# Fitting a nanobody to a TrfB-related DNA-binding protein

This largely helical site mixes small hydrophobic side chains with acidic and basic ones, so a binder must cover greasy surface while accommodating charges of both signs. The target is a TrfB-related DNA-binding protein from Azohydromonas, possibly one domain of it. Every structure and outcome here is computed rather than measured.

Target: MAKASMTAEEFDVVRERLVKMTPDNAAAARKVLVDGIPPIEVAQQCNMSKQRLNGILNSVRAAANGVPVSWVRVEVWVPPELVQQVRDIEERAKAKLGGTPQ

Starting nanobody: QVQLVESVGGLVQPGDSLRLSCAASGPTAGINAMAWFRQVPGKEREFVSHINIFGGTRYADSVEGRFTISRDSAKRTVYLQMNTLAPEDTAAYYCAAVPLGRYAGRRPSGYDSWGQGTLVTVSS

Co-folded model of the target and the binder:
């Protein structure tokens, strides 16, 4: 079962910052993040791929965390000695934020 | 305006555990992340940990593996579980918050709401 990860009020605050997101995409994101409907079910309801829905969700999550919506989240396997280099890349990129909105 | 109130700290012995809590009140729906910082007299506030709205956590290298940040399901209270405490963990611990749409960094200057601080003393 999916769990809701935002309240309606929290979603509304973030939604206001996503001026380029279409109302249909925002409605799909709301079904997952606020209503807790499983992503696979929402993708079917909205006639979109699971991959496209995940992209929409990640845009909302990025906006909530104050990162550009164009940034991508990656998950990688690295040797233990390289973990800090990955963290440093993220920290340096985030330290330079303050430019273009969403 | 978000208000933050830390639990009472304490005096403990090396190796002990202690759990801090920080309760948020006011417009809490506008919070992205809640964080813990600490300060030793004569030094700058030091990042300890934060947890963002989606549960993503970060830790200072000096506490990783020993401290755990968490929060309640209503997202109004954040906790810091401090295990294997050592004298170098002695400090005033501060709760802080950053609003939605703002990046939660490791510097105090990014946080716009602060608690009053609570003292944790680990005997030497």
């Amino acid at each position: 079962m999916a769990k809701a990860s935002m309240t309606a009020e929290e979603f509304d605050v973030v939604r206001e910052r996503l001026v380029k997101m279409t109302p249909d995409n925002a409605a799909a994101a709301r079904k997952v993040l606020v209503d807790g409907i499983p992503p696979i079910e929402v993708a079917q309801q909205c006639n979109m791929s699971k991959q496209r829905l995940n992209g929409i969700l990640n845009s909302v999550r990025a906006a909530a965390n104050g990162v550009p919506v164009s940034w991508v989240r990656v998950e990688v396997w690295v040797p233990p000695e390289l973990v800090q280099q990955v963290r440093d890349i993220e920290e340096r990129a985030k330290a330079k934020l303050g430019g273009t909105p969403q | 305006q978000v208000q933050l109130v830390e639990s009472v700290g304490g005096l403990v012995q090396p190796g002990d555990s202690l759990r801090l809590s920080c309760a948020a009140s006011g417009p809490t729906a506008g919070i992205n992340a809640m964080a813990w910082f600490r300060q030793v007299p004569g030094k700058e506030r030091e990042f300890v940990s934060h947890i963002n709205i989606f549960g993503g956590t970060r830790y200072a290298d000096s506490v990783e593996g020993r401290f755990t940040i968490s929060r309640d399901s209503a997202k109004r209270t954040v906790y810091l579980q401090m295990n294997t405490l050592a004298p170098e963990d002695t400090a005033a611990y501060y709760c802080a918050a950053v609003p939605l749409g703002r990046y939660a960094g490791r510097r105090p200057s990014g946080y716009d709401s602060w608690g009053q601080g609570t003292l944790v003393t680990v005997s030497s």

Numbering is sequential along each chain, not an antibody scheme. Mutations are always in the nanobody, and each trial is compared with the parent sequence, the best design up to that point.

## R58->N/L100->Q/G101->V

What happens when CDR2 loses a charge and CDR3 takes glutamine and valine? The predicted effect is strongly negative, and no reliable complex emerges. In the parent sequence, R58 forms a salt bridge with target E90, L100 lies against target E10, V13, V14 and A64, and G101 makes a backbone hydrogen bond to that alanine. Polar glutamine probably suits this mostly greasy patch poorly.

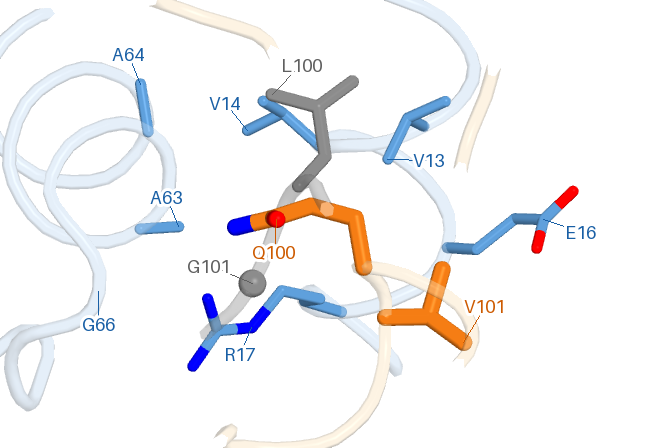
L100->Q/G101->V near target V13, V14 and A64, with old side chains gray, new ones orange and target residues blue. These views use one predicted model apiece and draw its polar contacts as dashes; the description keeps to bonds found in a majority of the models.

## I53->N/R58->H/R102->Y

How do two polar replacements in CDR2 fare alongside a CDR3 tyrosine? The variant ranks far worse, with its placement uncertain. Originally I53 rests against target E10, while R102 only grazes the target. Histidine, shorter and mostly neutral, is unlikely to preserve the salt bridge from R58 to target E90, though any of these mutations could be responsible.

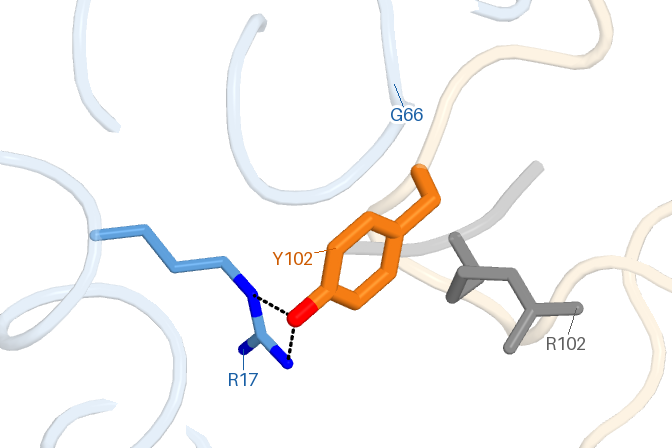
R102->Y with target R17 and G66.

## A29->P/L100->Y/Y103->T

What follows from a CDR1 proline and two size changes in CDR3? This design underperforms badly in silico and finds no convincing orientation. A29 normally touches target E9, and Y103 hydrogen-bonds to target E91 while leaning on target K94 and L97. Threonine probably lacks that reach, and tyrosine may crowd the patch under L100.

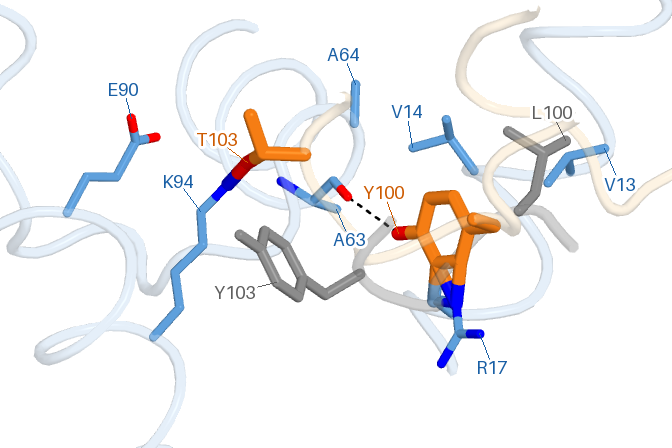
L100->Y/Y103->T with target V13, V14, E90 and K94.

## G101->T/Y103->T

What do two threonines do in CDR3? The result is far inferior by the score, without a dependable interface. Branching next to the backbone could disturb the hydrogen bond from position 101 to target A64, and losing the Y103 ring could uncover target K94 and L97.

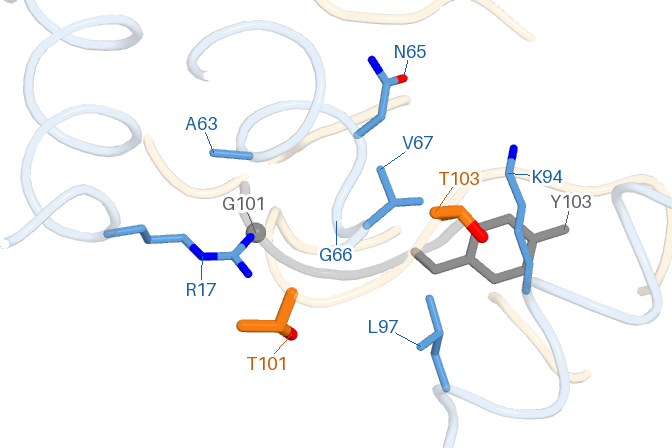
G101->T/Y103->T with target A63, N65, K94 and L97.

## G56->N/G101->L/A104->P

How does the nanobody respond when two glycines gain side chains and CDR3 gains a proline? It ranks better and becomes the parent sequence. L101 keeps the backbone bond to target A64 and adds contact with target V14, R17 and A63, plausibly burying more nonpolar surface. P104 just brushes target N65, and N56 has no lasting partner. Elsewhere, N32 gains a hydrogen bond to target N65 and I53 reaches target M6. Leucine offers the clearest explanation, but is not tested alone.

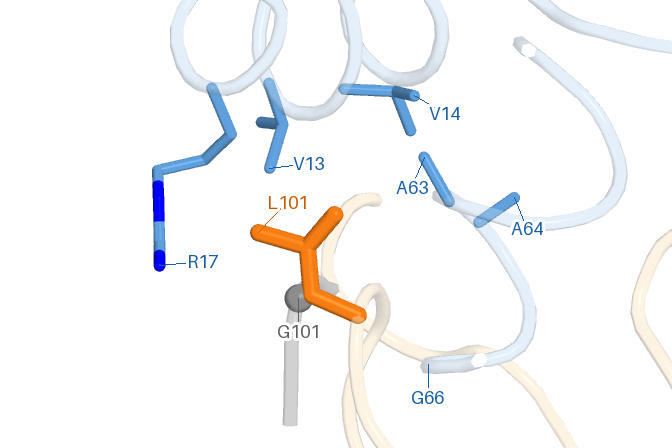
G101->L with target V14, R17, A63 and A64.

## N32->R/I53->F

What comes of larger side chains in CDR1 and CDR2? The predicted effect is sharply negative, leaving the binding mode unresolved. N32 hydrogen-bonds to target N65 and the backbone of target A64, while I53 fits against target M6 and E10. Arginine and phenylalanine may be too bulky for these close contacts.

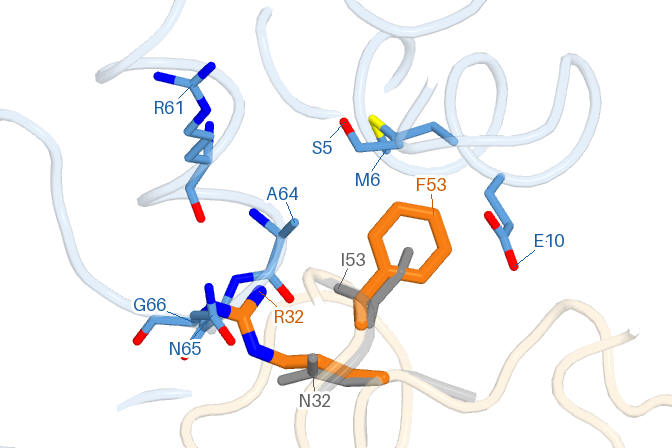
N32->R/I53->F overlaid on the parent sequence's pose, with target M6, E10, A64 and N65.

## L100->I/G105->R

How does CDR3 fare with a leucine isomer and another arginine? It ranks about the same, so the parent sequence stays. I100 covers the same target residues as leucine, suggesting that either aliphatic shape fits. R105 gains contact with target A95, but Y103 loses a backbone hydrogen bond to target N65.

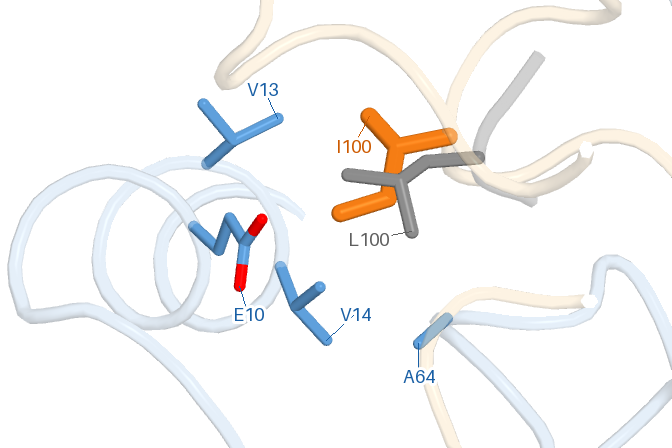
L100->I with target E10, V13, V14 and A64.

## Y59->F/G105->R

What if that arginine comes with the removal of a CDR2 hydroxyl? This pair outperforms the parent sequence in silico and is carried forward. Where glycine only skims target E91, R105 forms a salt bridge with it and rests on target A95. Meanwhile I53 loses contact with target E10, and framework K75 loses its bond to the backbone of target S5. The new bridge may help, but the preceding trial shows that R105 does not guarantee a gain. Neither residue at 59 steadily touches the target, so contacts cannot explain its role.

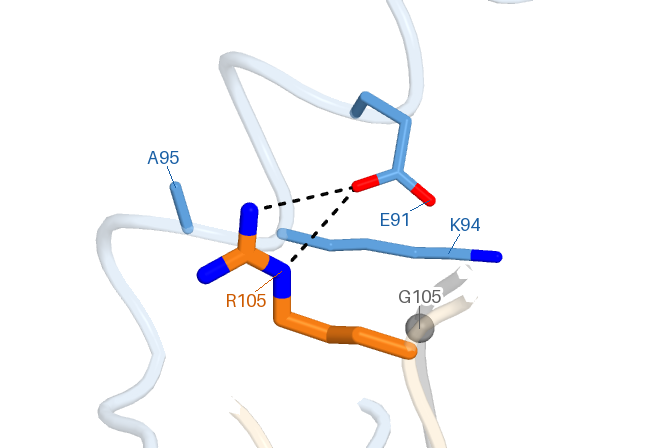
G105->R with target E91, K94 and A95.

## L101->T/G110->L/D112->E

What results from threonine, leucine and glutamate along CDR3? The design ranks much worse and cannot be placed reliably. L101 now lies against target V13, V14 and R17, a surface that the shorter, more polar threonine probably covers poorly. G110 and D112 have no regular partners, although replacing them could reshape the loop.

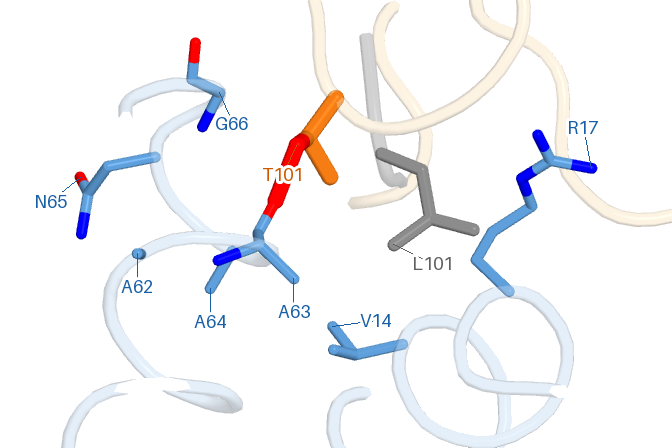
L101->T with target V14, R17, A63 and A64.

## Y103->Q/S109->G/Y111->G

What happens when CDR3 trades two rings and a serine for glutamine and glycines? It underperforms heavily in silico, with no trustworthy complex. Y103 contacts target N65, V67 and K94, hydrogen-bonding to the lysine. Glutamine can hydrogen-bond but lacks a broad, flat face. S109 and Y111 make no sustained target contact, yet glycines there might loosen the loop.

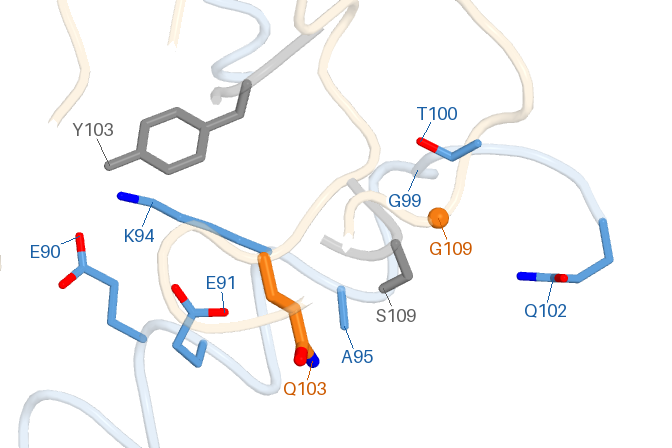
Y103->Q/S109->G overlaid on the parent sequence's pose, with target E90, E91 and K94.

## N32->G/L101->W/Y103->D

How does a CDR1 glycine combine with tryptophan and aspartate in CDR3? The outcome is far inferior by the score, and the orientation is uncertain. Glycine removes the amide that bonds to target N65, tryptophan may overfill the space by target V13 and V14, and aspartate would bring charge toward hydrophobic target V67.

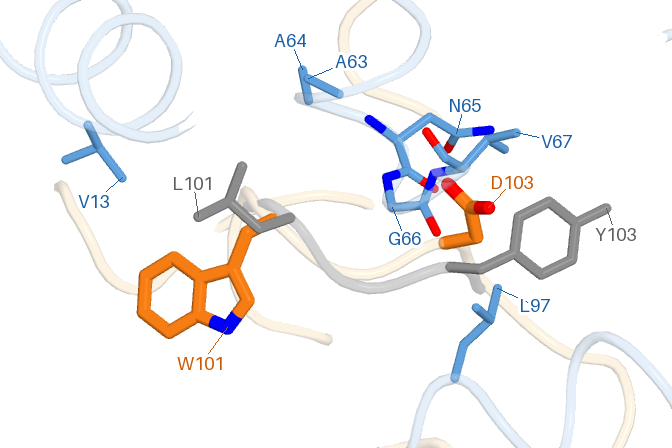
N32->G/L101->W/Y103->D is shown at positions 101 and 103, overlaid on the parent sequence's pose with target V13, A64 and V67.

## L101->S/Y103->Q/R106->K

What is the effect of two polar residues and a swap of bases in CDR3? The predicted effect is large and negative, with no credible arrangement of the chains. R106 only brushes target E91 at this stage, so the likelier cost is losing the leucine over target V13 and V14 and the ring against target V67.

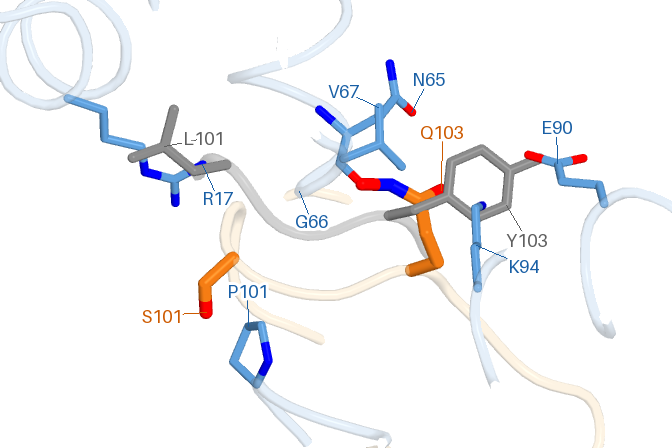
L101->S/Y103->Q with target R17, V67 and K94.

## R102->K/R105->G/G110->D

What happens when CDR3's charges are rearranged? The design ranks far better and becomes the parent sequence. D110 forms a salt bridge with target K94, despite lying near acidic target E91. G105 gives up arginine's bridge to target E91, and K102 remains peripheral. Y103 loses its hydrogen bond to target K94 but gains contact with target E90, N56 reaches target R73, and N32 bonds to the backbone of target A64. The new charge pair plausibly contributes, though the three mutations share the credit.

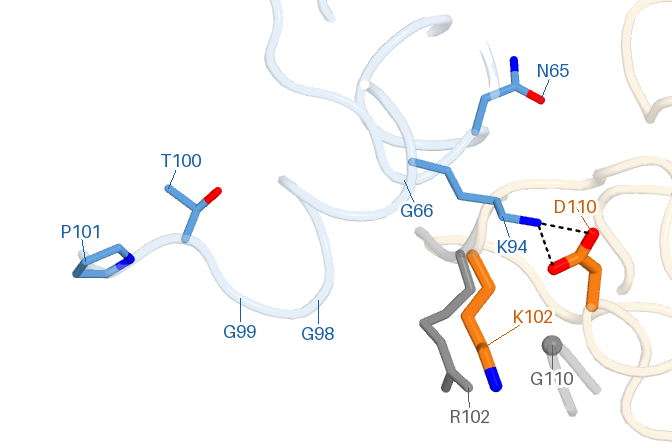
R102->K/G110->D with target N65, G66 and K94.

## N32->R/N56->G/K102->R

How does a CDR1 arginine fare with two returns to starting residues? The variant underperforms severely in silico, and its placement is unresolved. It gives up the N32 amide beside target A64 and N65, and the N56 side chain against target R73. Since G56 and R102 both occur in earlier parent sequences, R32 is the main suspect.

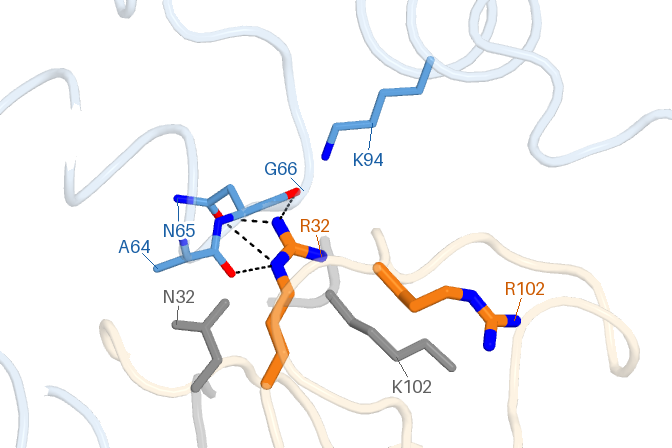
N32->R/K102->R with target A64, N65 and G66.

## N56->Y/Y103->H

What follows when CDR2 gains a ring and a CDR3 ring shrinks? The design is inferior by the score, though less dramatically. Y56 still touches target R73. H103 keeps the backbone bond to target N65, adds another hydrogen bond there and stays against target V67 and K94. However, it loses target L97 and the hydrogen bond to target E90, while R107 loses packing against target E91. Tyrosine's greater length seems useful at 103.

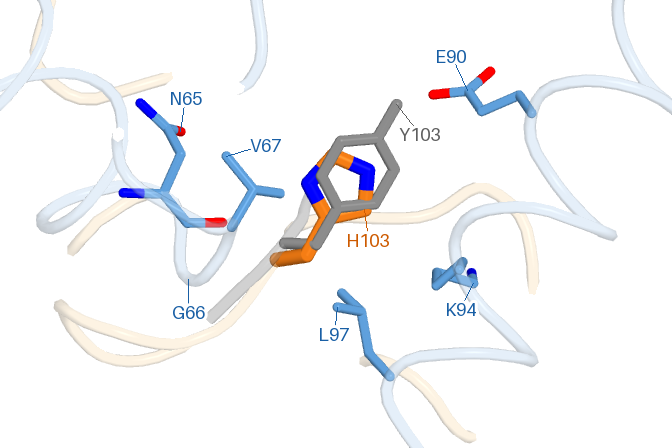
Y103->H with target N65, V67, E90, K94 and L97.

## N56->D/L101->G

What do an acid in CDR2 and a glycine in CDR3 bring? The pair ranks far worse, and the nanobody shifts position. G101 retains the backbone bond to target A64 but leaves target V13, V14 and R17. D56 loses target R73 despite their opposite charges. A29 regains target E9, but N52, L100 and Y103 lose contacts with target N65, E10 and V67, respectively. Leucine may help hold the interface in register, although the aspartate could also matter.

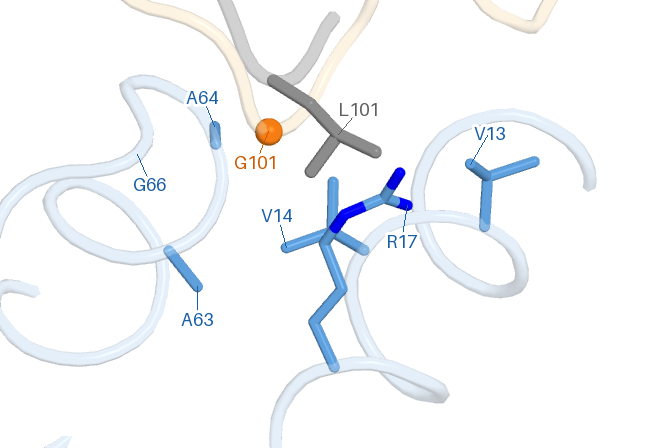
L101->G with target V13, V14, R17 and A64.

## What this target wants from a binder

The best design overall carries G56->N/Y59->F/G101->L/R102->K/A104->P/G110->D. It ranks far better than the start, and its interface is predicted with confidence.

Final nanobody: QVQLVESVGGLVQPGDSLRLSCAASGPTAGINAMAWFRQVPGKEREFVSHINIFGNTRFADSVEGRFTISRDSAKRTVYLQMNTLAPEDTAAYYCAAVPLLKYPGRRPSDYDSWGQGTLVTVSS

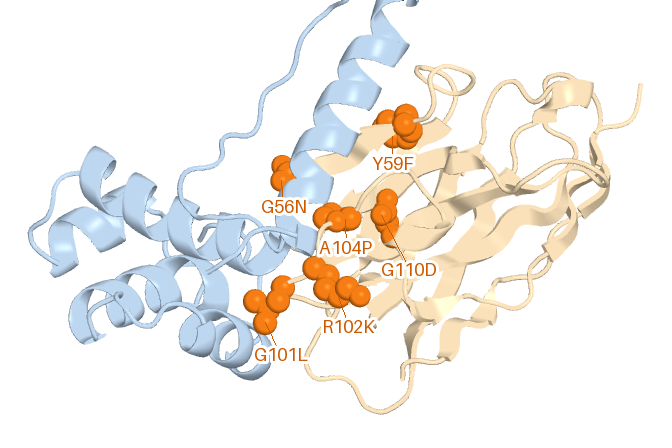
The whole final complex, with the target pale blue, the nanobody pale orange and side chains that differ from the start as orange spheres.

The predictions favor aliphatic side chains over target V13 and V14: leucine or isoleucine at nanobody position 100, and leucine at 101, whose backbone bonds to target A64. They favor tyrosine at 103, spanning target V67, E90, K94 and L97. Compact asparagines at 32 and 52 hydrogen-bond to target N65, while I53 and F54 cover the area around target M6. Opposite charges complete the modelled interface: nanobody R58, D61, R107 and D110 pair with target E90, R87, E91 and K94, respectively.

The predictions argue against polar or very bulky residues at 100 and 101, smaller replacements for Y103, arginine at 32 and losing R58. These lessons remain inferences, because every trial combines several mutations.